The target is a pyridoxamine 5'-phosphate oxidase family protein from an Actinomycetota bacterium: MMIELSKETVLETLDPAECRRLLSTAVVGRVGLVVGDLAYVLPVNYALAADLVVFRTAQGSAFDRLARDRALTFEIDHVDPGFHAGWSVMAIGWGIGLEDHIAPEALHALQLRPWGMGSIPGWVGIRIDELTGRRIIALPRGMP

The starting design is a minibinder of 64 residues: MKTVEELAEELVKKVKENSGIELETDEEFEEAKELAVKIIEKEPDYDEYSWEIVASLAINQEKQ

Backbone model:
Amino acid sequence: MMIELSKETVLETLDPAECRRLLSTAVVGRVGLVVGDLAYVLPVNYALAADLVVFRTAQGSAFDRLARDRALTFEIDHVDPGFHAGWSVMAIGWGIGLEDHIAPEALHALQLRPWGMGSIPGWVGIRIDELTGRRIIALPRGMP
Amino acid sequence: MKTVEELAEELVKKVKENSGIELETDEEFEEAKELAVKIIEKEPDYDEYSWEIVASLAINQEKQ
């Protein structure tokens, strides 16, 4: 007798509400931007605020300048320890400087944890235009 | 006309809804409201969007 064995993954599309919930659970994500022909991906500590993904930059750095007034992508994910399942969420939006909305002293009092050495911080928000997400589930088949 | 307390309560509800911050107890909600009152009183000329940004960040920071 042959036991039929197969392995299958199921790809589930996440609705926007679940995407937003997952965005609220992480503290590090990746900002994507295109400069010329190259895509750059940089990790940032972030928080959600209103319709923004908010993160800090080194003010005046190349990243700080390039993340403003530009289309940006933002991504978070989780991979289960066995690498059998996980999820990802991607936001597409527009980078804005928060200094245009919030007094510098109020921003200074907020302490998002930066990745790296502090200089004078820049504050960037990605105003979210689109949220998409996927969940990958590896289904057990046949053999325990 | 809304009082600062009423504005702060509305602001905390928006923060909870839009940022996903969990305020599970009445105590947590009241603490968030106290922060919101301070924000509104310190920056009365901000629009509601600017208040929501600052409150979301401040409340999130306090829960860390």
């Amino acid at each position: 007798m042959m036991i039929e064995l197969s392995k299958e993954t199921v790809l589930e599309t996440l609705d926007p509400a679940e995407c937003r919930r997952l965005l609220s659970t992480a503290v590090v994500g990746r900002v994507g931007l295109v400069v010329g022909d190259l895509a750059y991906v940089l990790p940032v500590n972030y928080a959600l605020a209103a319709d923004l993904v908010v993160f800090r930059t080194a003010q005046g750095s190349a990243f700080d300048r390039l993340a403003r007034d530009r289309a940006l992508t933002f991504e978070i994910d989780h991979v289960d320890p066995g690498f059998h399942a996980g999820w990802s969420v991607m936001a597409i939006g527009w980078g804005i400087g928060l200094e245009d909305h919030i007094a510098p002293e109020a921003l200074h009092a907020l302490q998002l944890r930066p990745w790296g050495m502090g200089s004078i911080p820049g504050w960037v928000g990605i105003r979210i235009d689109e949220l998409t997400g996927r969940r990958i589930i590896a289904l057990p088949r046949g053999m325990p | 006309m809304k009082t600062v307390e009423e504005l702060a309560e509305e602001l905390v509800k928006k923060v909870k809804e839009n940022s996903g911050i969990e305020l599970e107890t009445d105590e947590e909600f009241e603490e968030a409201k106290e922060l919101a009152v301070k924000i509104i009183e310190k920056e009365p000329d901000y629009d509601e969007y600017s208040w929501e940004i600052v409150a979301s960040l401040a409340i999130n920071q306090e829960k860390q």

The site combines a strand-and-loop segment of the target, from Leu48 to Val54, with a partly helical stretch from His101 to Gln111. The binder meets it mainly through its third helix, laying Ile53, Val54 and Leu57 against nonpolar target residues that include Leu52, Ile102 and Leu110. Every structure and every effect on binding described here is computed rather than measured.

Each step makes one or more swaps in the template, the best design so far, and is judged against it.

Step 1 is Y49E. The binder's Tyr49, in helix 3, rests against the target's Ala50 and Asp51 and hydrogen bonds to the aspartate. Predicted affinity is much lower, and the binder can no longer be placed reliably. A likely reason is that glutamate gives up the ring and the hydroxyl donor while bringing a negative charge toward another.

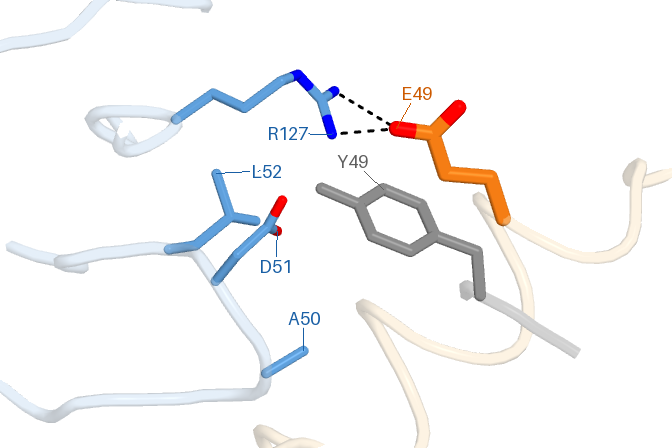
Y49E, with the old side chain in gray, the new one in orange, and target residues Ala50, Asp51, Leu52 and Arg127 in blue. The close-ups each come from a single predicted structure, whose polar contacts are dashed; the text follows the consensus of the predictions, so the two can differ.

Step 2 pairs G20D with S50L. The binder's loop residue Gly20 grazes target Ser24, and its Ser50, in helix 3, hydrogen bonds to the backbone of target His101. The result is a predicted loss, with an uncertain binding geometry. Losing glycine's flexibility or fitting a larger side chain at 50 could each be responsible.

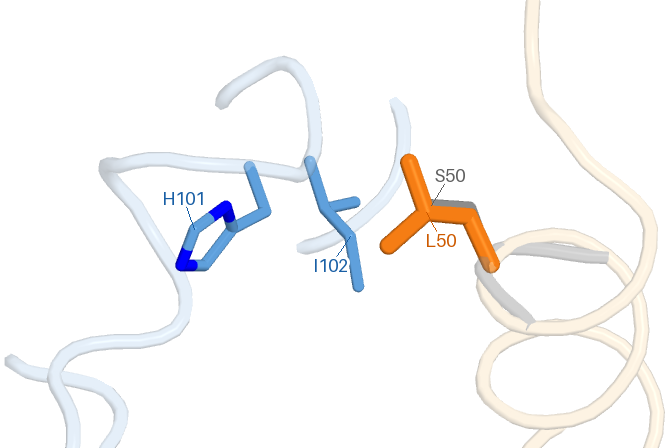
S50L beside target His101 and Ile102.

Step 3, Q64L, changes the binder's C-terminal residue, which has no lasting contact with the target. This swap is expected to enhance affinity greatly. Leu64 settles against the target's Tyr46, Ala47 and Trp123, and its backbone hydrogen bonds to target Arg56. Its neighbor Lys63 now touches target Ala47 and bonds to the backbone of target Ser24. The leucine appears to anchor a loose chain end in a partly aromatic, hydrophobic patch. This design becomes the template.

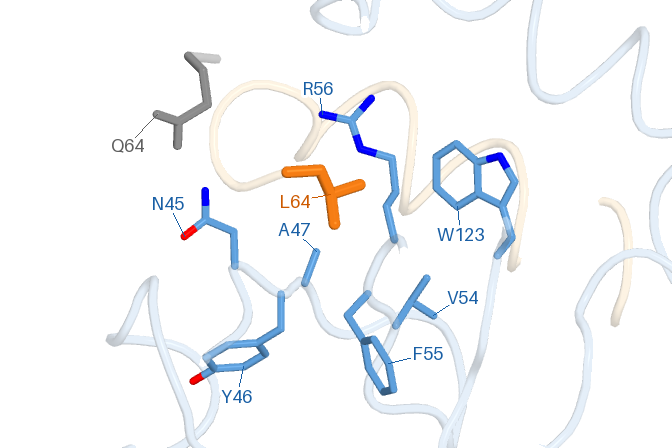
Q64L near target Tyr46, Ala47, Arg56 and Trp123, with the old binder laid onto the new pose.

Step 4 makes L57F and K63W, both in helix 3. Leu57 lies among the target's Ala49, Val54, Leu110 and Trp123, while Lys63 meets target Ser24 and Ala47. Together the swaps are predicted to be strongly deleterious, and no dependable complex emerges. Either ring may be too bulky for its place, but the two effects cannot be separated.

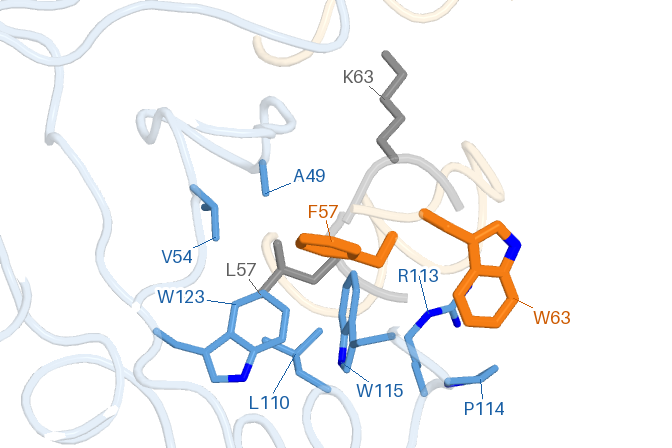
L57F and K63W among target residues including Ala49, Val54, Leu110, Trp115 and Trp123.

Step 5 combines Y46F, Y49R, A58G and Q61N. The binder's own Tyr46, in a loop, touches target Ile102 and bonds to the backbone of Ala103. In this template, Tyr49 contacts target Ala50, Asp51 and His101, Ala58 brushes target Leu110, and Gln61 lies against target Gln111 and Leu112, bonding to the former's backbone. A large predicted loss follows, and the pose becomes unreliable. Several hydrogen bonds are at risk at once, and glycine tends to destabilize helices, so no single swap can be blamed.

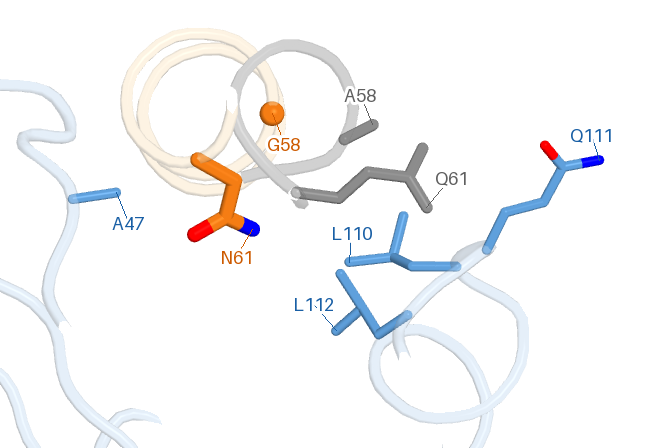
Q61N and A58G laid onto the earlier pose, near target Ala47, Leu110, Gln111 and Leu112.

Step 6 is E62K, at a helix 3 glutamate that only skims target Arg113. It is expected to reduce affinity sharply. Lys62 finds no stable partner, Gln61 loses its packing on target Leu112, and Leu64 loses its backbone bond to target Arg56. A positive charge near the arginine may repel this end of the binder, which would explain how a residue with so little contact can matter.

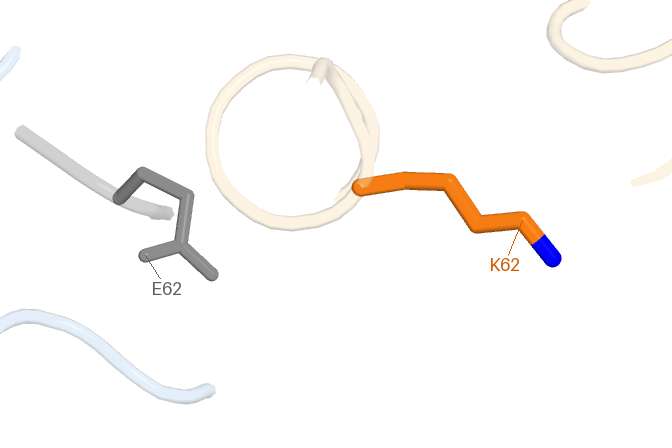
E62K, with the old binder laid onto the new pose and no target residue close enough to draw.

Step 7 joins Y49R to L64E. Tyr49 bonds to target Asp51, and Leu64 occupies the patch formed by target Tyr46, Ala47 and Trp123. Predicted affinity is far lower, with no trustworthy placement of the binder. Both swaps put a charge where an uncharged side chain was packed, and the cost of removing water from those charges may contribute.

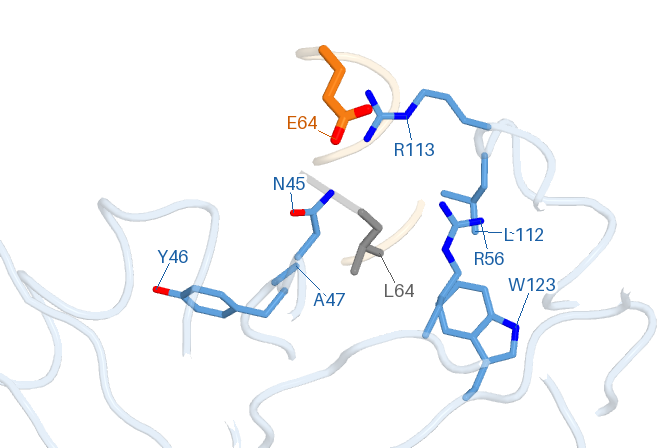
L64E laid onto the earlier pose, near target Tyr46, Ala47, Arg56, Arg113 and Trp123.

Step 8 tries L57M, at the leucine that contacts target Ala49, Val54, Leu110 and Trp123. The swap is predicted to be neutral, so the template stays. Met57 keeps target Val54 and Trp123 but trades the other partners for Leu98 and Leu107, and binder Asn60 picks up target Ala47. One hydrophobic fit seems to replace another of similar value.

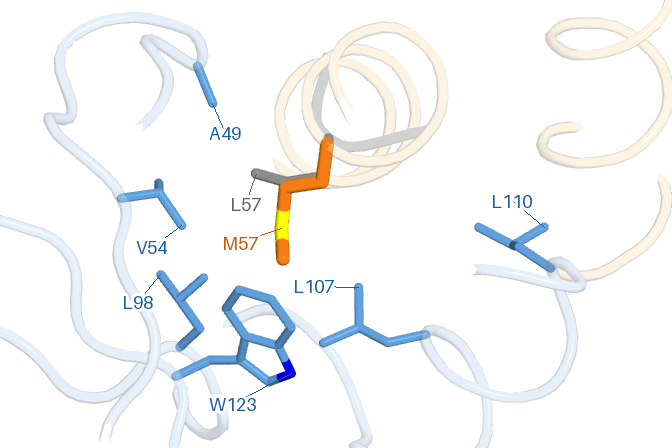
L57M amid target Ala49, Val54, Leu98, Leu107, Leu110 and Trp123.

Step 9 makes V54L together with L57M. The binder's Val54 touches target Ile102, one helical turn from Leu57 and its nonpolar partners. The pair gives a predicted gain. Leu54 spans target Ile102 and Leu110, and Met57 contacts target Val54, Leu98, Leu107, Leu110 and Trp123. Binder Asn60 again meets target Ala47, and Leu64 adds target Val54. Since L57M alone is neutral, the longer reach at 54 probably makes the difference, perhaps with help from the methionine. Both swaps enter the template.

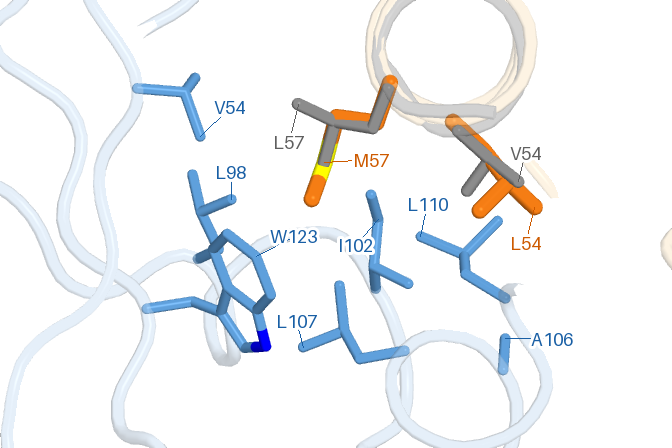
V54L and L57M facing target Val54, Leu98, Ile102, Leu107, Leu110 and Trp123.

Step 10 is L64D, where the leucine now lies against target Tyr46, Ala47, Val54 and Trp123. The predicted loss is large, and the model settles on no convincing complex. Aspartate is short and charged, so it presumably cannot cover this surface or pay for being buried there.

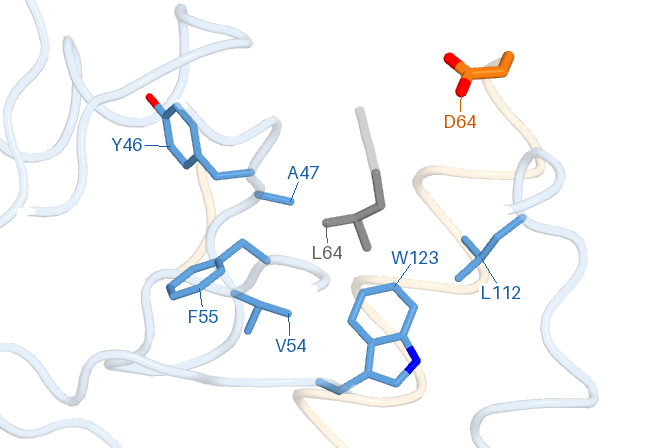
L64D laid onto the earlier pose, beside target Tyr46, Ala47, Val54 and Trp123.

Step 11, Y46D, replaces the binder tyrosine that leans on target Ile102 and bonds to the backbone of target Ala103. It is predicted to be highly deleterious, leaving the binder's position in doubt. Aspartate likely lacks both the ring surface for the packing and the length and donor group for the hydrogen bond.

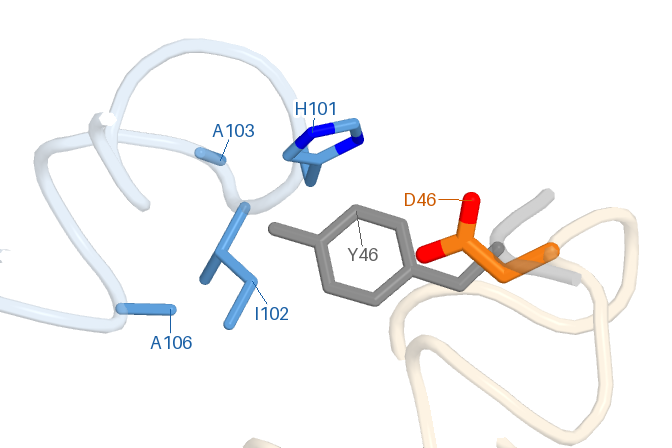
Y46D next to target His101, Ile102, Ala103 and Ala106.

Step 12 brings E52D, L54I, K63Q and L64V. Glu52 touches target Ala50, Leu54 bridges target Ile102 and Leu110, and Lys63 and Leu64 hold the chain end around target Ala47. Predicted affinity is much lower, and no reliable contacts can be read. The swaps look chemically mild, but isoleucine and valine branch close to the backbone and pack differently from leucine, and aspartate is a poor helix former. Any of these could contribute.

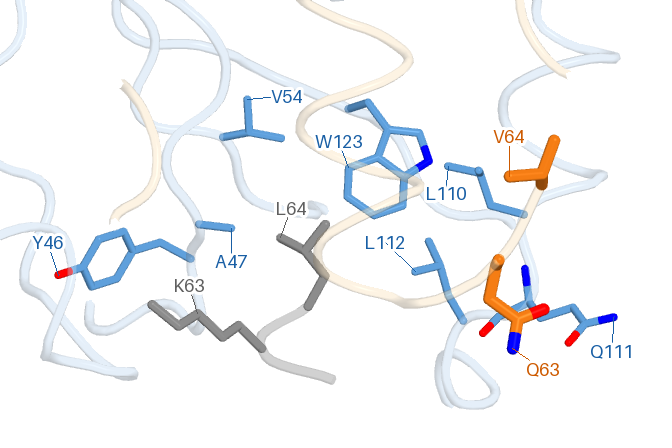
L64V and K63Q laid onto the earlier pose, near target Tyr46, Ala47, Val54, Leu112 and Trp123.

Step 13 is E43F, at a binder loop residue in glancing contact with target Ala106. The swap is predicted to be beneficial and is carried forward. Phe43 makes a real packing contact with that alanine. A nonpolar ring plausibly suits the methyl group better than a carboxylate does, extending the hydrophobic interface.

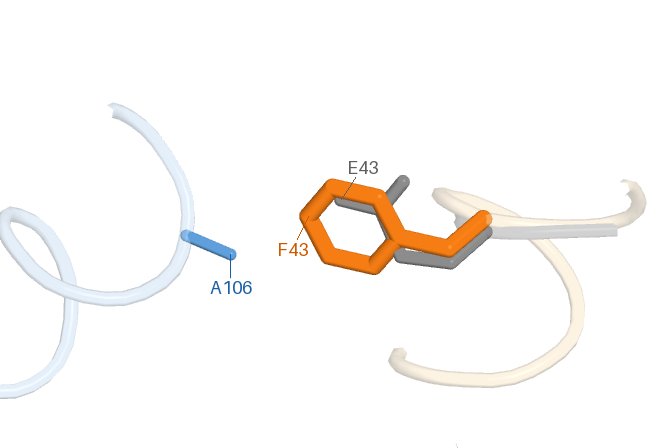
E43F beside target Ala106.

Step 14 combines L7K, D45E, S50V and L54M. Leu7, in helix 1, and Asp45, in a loop, make no persistent target contact. Ser50 touches target His101 and bonds to its backbone, and Leu54 now contacts target Ile102, Ala106 and Leu110. Predicted affinity is higher, and all four swaps join the template.

Val50 gives up the hydrogen bond and rests on target Ile102, Met54 keeps the leucine's partners, and Lys7 and Glu45 stay off the interface. Elsewhere, binder Tyr46 gains target Ala106, and Gln61 and Leu64 form hydrogen bonds with target Arg113, while Ile53 leaves target His101 and Asn60 leaves target Ala47. Better nonpolar cover around Ile102 is a reasonable explanation, though no single swap can take the credit.

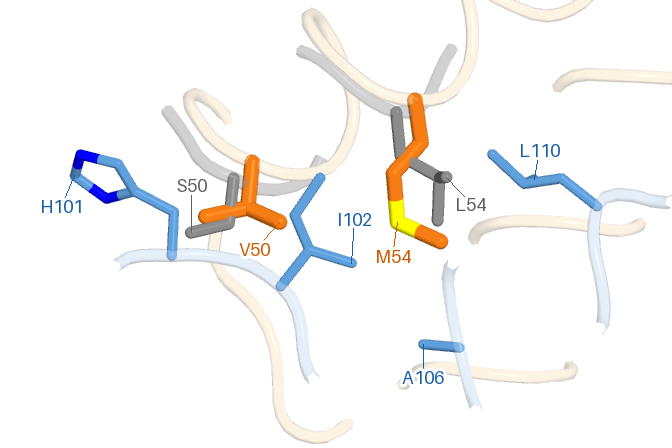
L54M and S50V with target His101, Ile102, Ala106 and Leu110.

Step 15 makes S19N, F43V, Y49R and E52D. Ser19, in helix 1, touches target Leu48, Phe43 covers target Ala106, and Tyr49 and Glu52 both meet the target loop at Ala50. The set is expected to reduce affinity greatly, and it yields no well-defined complex. Every variant containing Y49R has fared this way, which casts suspicion on that swap, although it always comes with others.

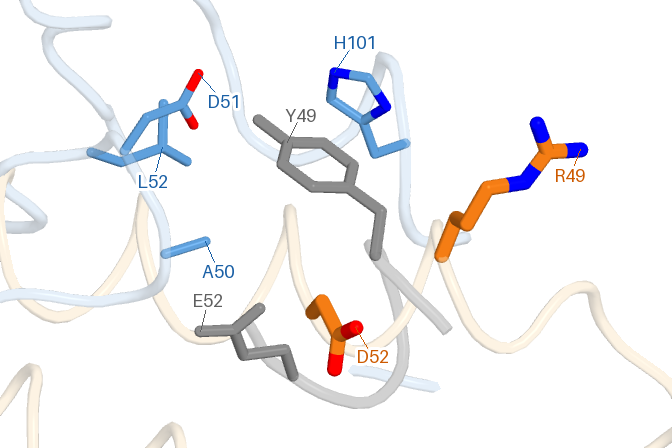
Y49R and E52D laid onto the earlier pose, near target Ala50, Asp51, Leu52 and His101.

Step 16 is Y49I alone, at the tyrosine that contacts target Ala50 and His101 and bonds to Asp51. The outcome is a large predicted loss, with the binder's placement unresolved. Isoleucine is uncharged, so repulsion of the kind proposed for Y49E cannot be the whole story. What both replacements lack is the flat ring and its hydroxyl, and these are probably what the position needs.

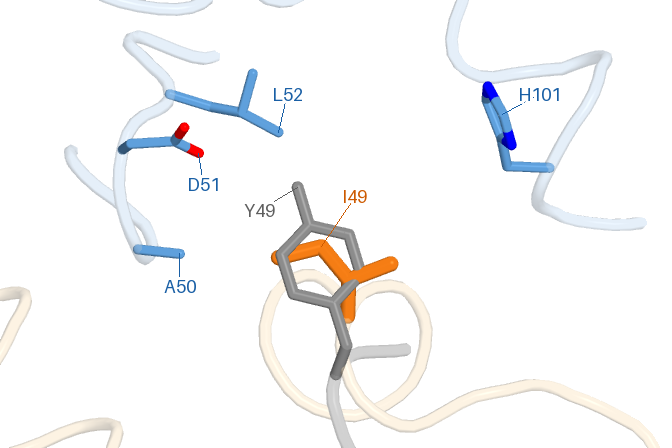
Y49I beside target Ala50, Asp51, Leu52 and His101.

Step 17, S56A, alters a helix 3 serine lying against target Ala49. Predicted affinity is essentially unchanged, and the template keeps its serine. Ala56 makes the same contact, while binder Ser19 gains a hydrogen bond to the backbone of target Leu48. The hydroxyl at 56 appears dispensable, and an extra modelled hydrogen bond need not bring a gain.

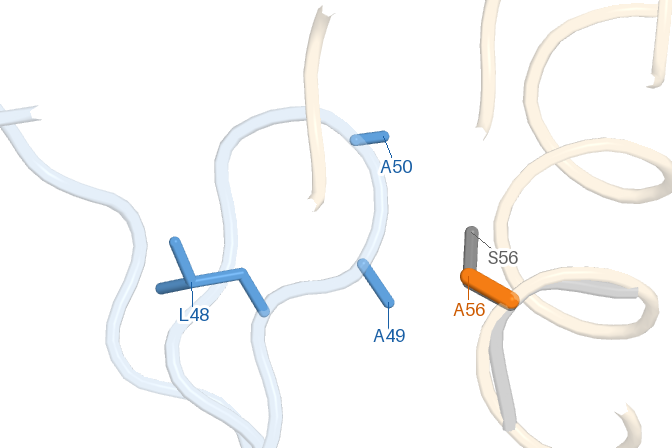
S56A against target Leu48, Ala49 and Ala50.

Step 18 is L64Q, which restores the starting residue. The leucine sits on target Tyr46, Ala47, Val54 and Trp123, with its backbone bonded to target Arg113. The reversal is predicted to be strongly deleterious. Gln64 holds no lasting contact, and farther along the binder Ile53, Met54 and Met57 lose target Ile102, Ala106 and Leu107, respectively. This suggests that the terminal leucine helps seat the whole helix.

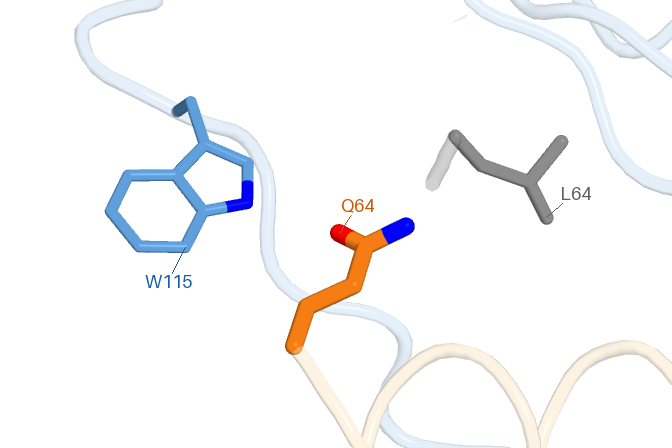
L64Q near target Trp115, with the old binder laid onto the new pose.

Step 19 combines S19Q, Y49I, E62L and L64Q. Ser19 touches target Leu48, Tyr49 bonds to target Asp51, Glu62 grazes target Arg113, and Leu64 fills the patch by target Trp123. Predicted affinity is far lower, and no credible pose is found. Y49I and L64Q each cause a large predicted loss alone, so little can be learned about the other two swaps.

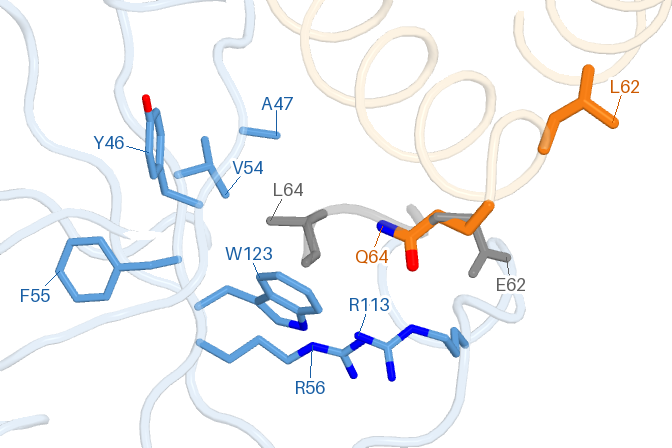
L64Q and E62L laid onto the earlier pose, near target Tyr46, Ala47, Val54, Arg113 and Trp123.

The best design is the template from step 14: MKTVEEKAEELVKKVKENSGIELETDEEFEEAKELAVKIIEKFPEYDEYVWEIMASMAINQEKL

It carries L7K, E43F, D45E, S50V, V54M, L57M and Q64L. Its predicted affinity is much higher than that of the starting design, and its interface is modelled with confidence.

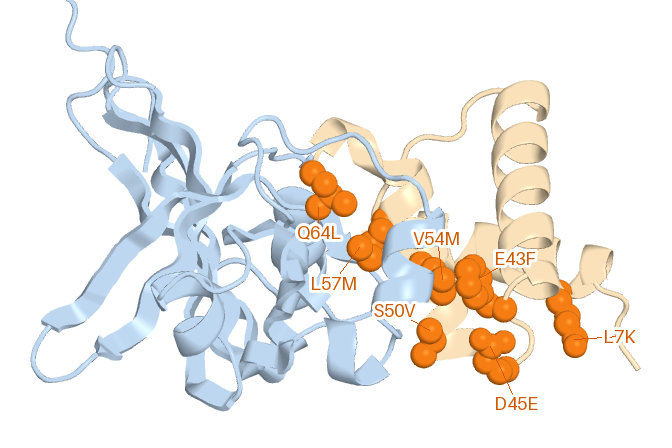
The whole final complex, with the target in pale blue, the binder in pale orange, and side chains that differ from the start as orange spheres.

Against this target, the predictions favor a helix with a hydrophobic face and an anchor at each end. One anchor is leucine at binder position 64, set against the target's Tyr46, Ala47, Val54 and Trp123. The other is a pair of binder tyrosines that combine packing with hydrogen bonding: Tyr49 at target Asp51, and Tyr46 at target Ile102 and Ala103.

Between the anchors, the predictions favor nonpolar side chains with enough reach. Ile53 lies on target Leu52 and Ile102, leucine or methionine at 54 extends from target Ile102 to Leu110, and either of those residues serves at 57. Phenylalanine at 43 adds cover over target Ala106. Serine and alanine do equally well at 56, while valine at 50 is supported only as part of a group of swaps.

The predictions argue against aspartate or glutamine at 64, against trading either tyrosine for a nonaromatic residue, and against lysine at 62, near target Arg113. They also disfavor placing bulky aromatic rings at 57 and 63 together.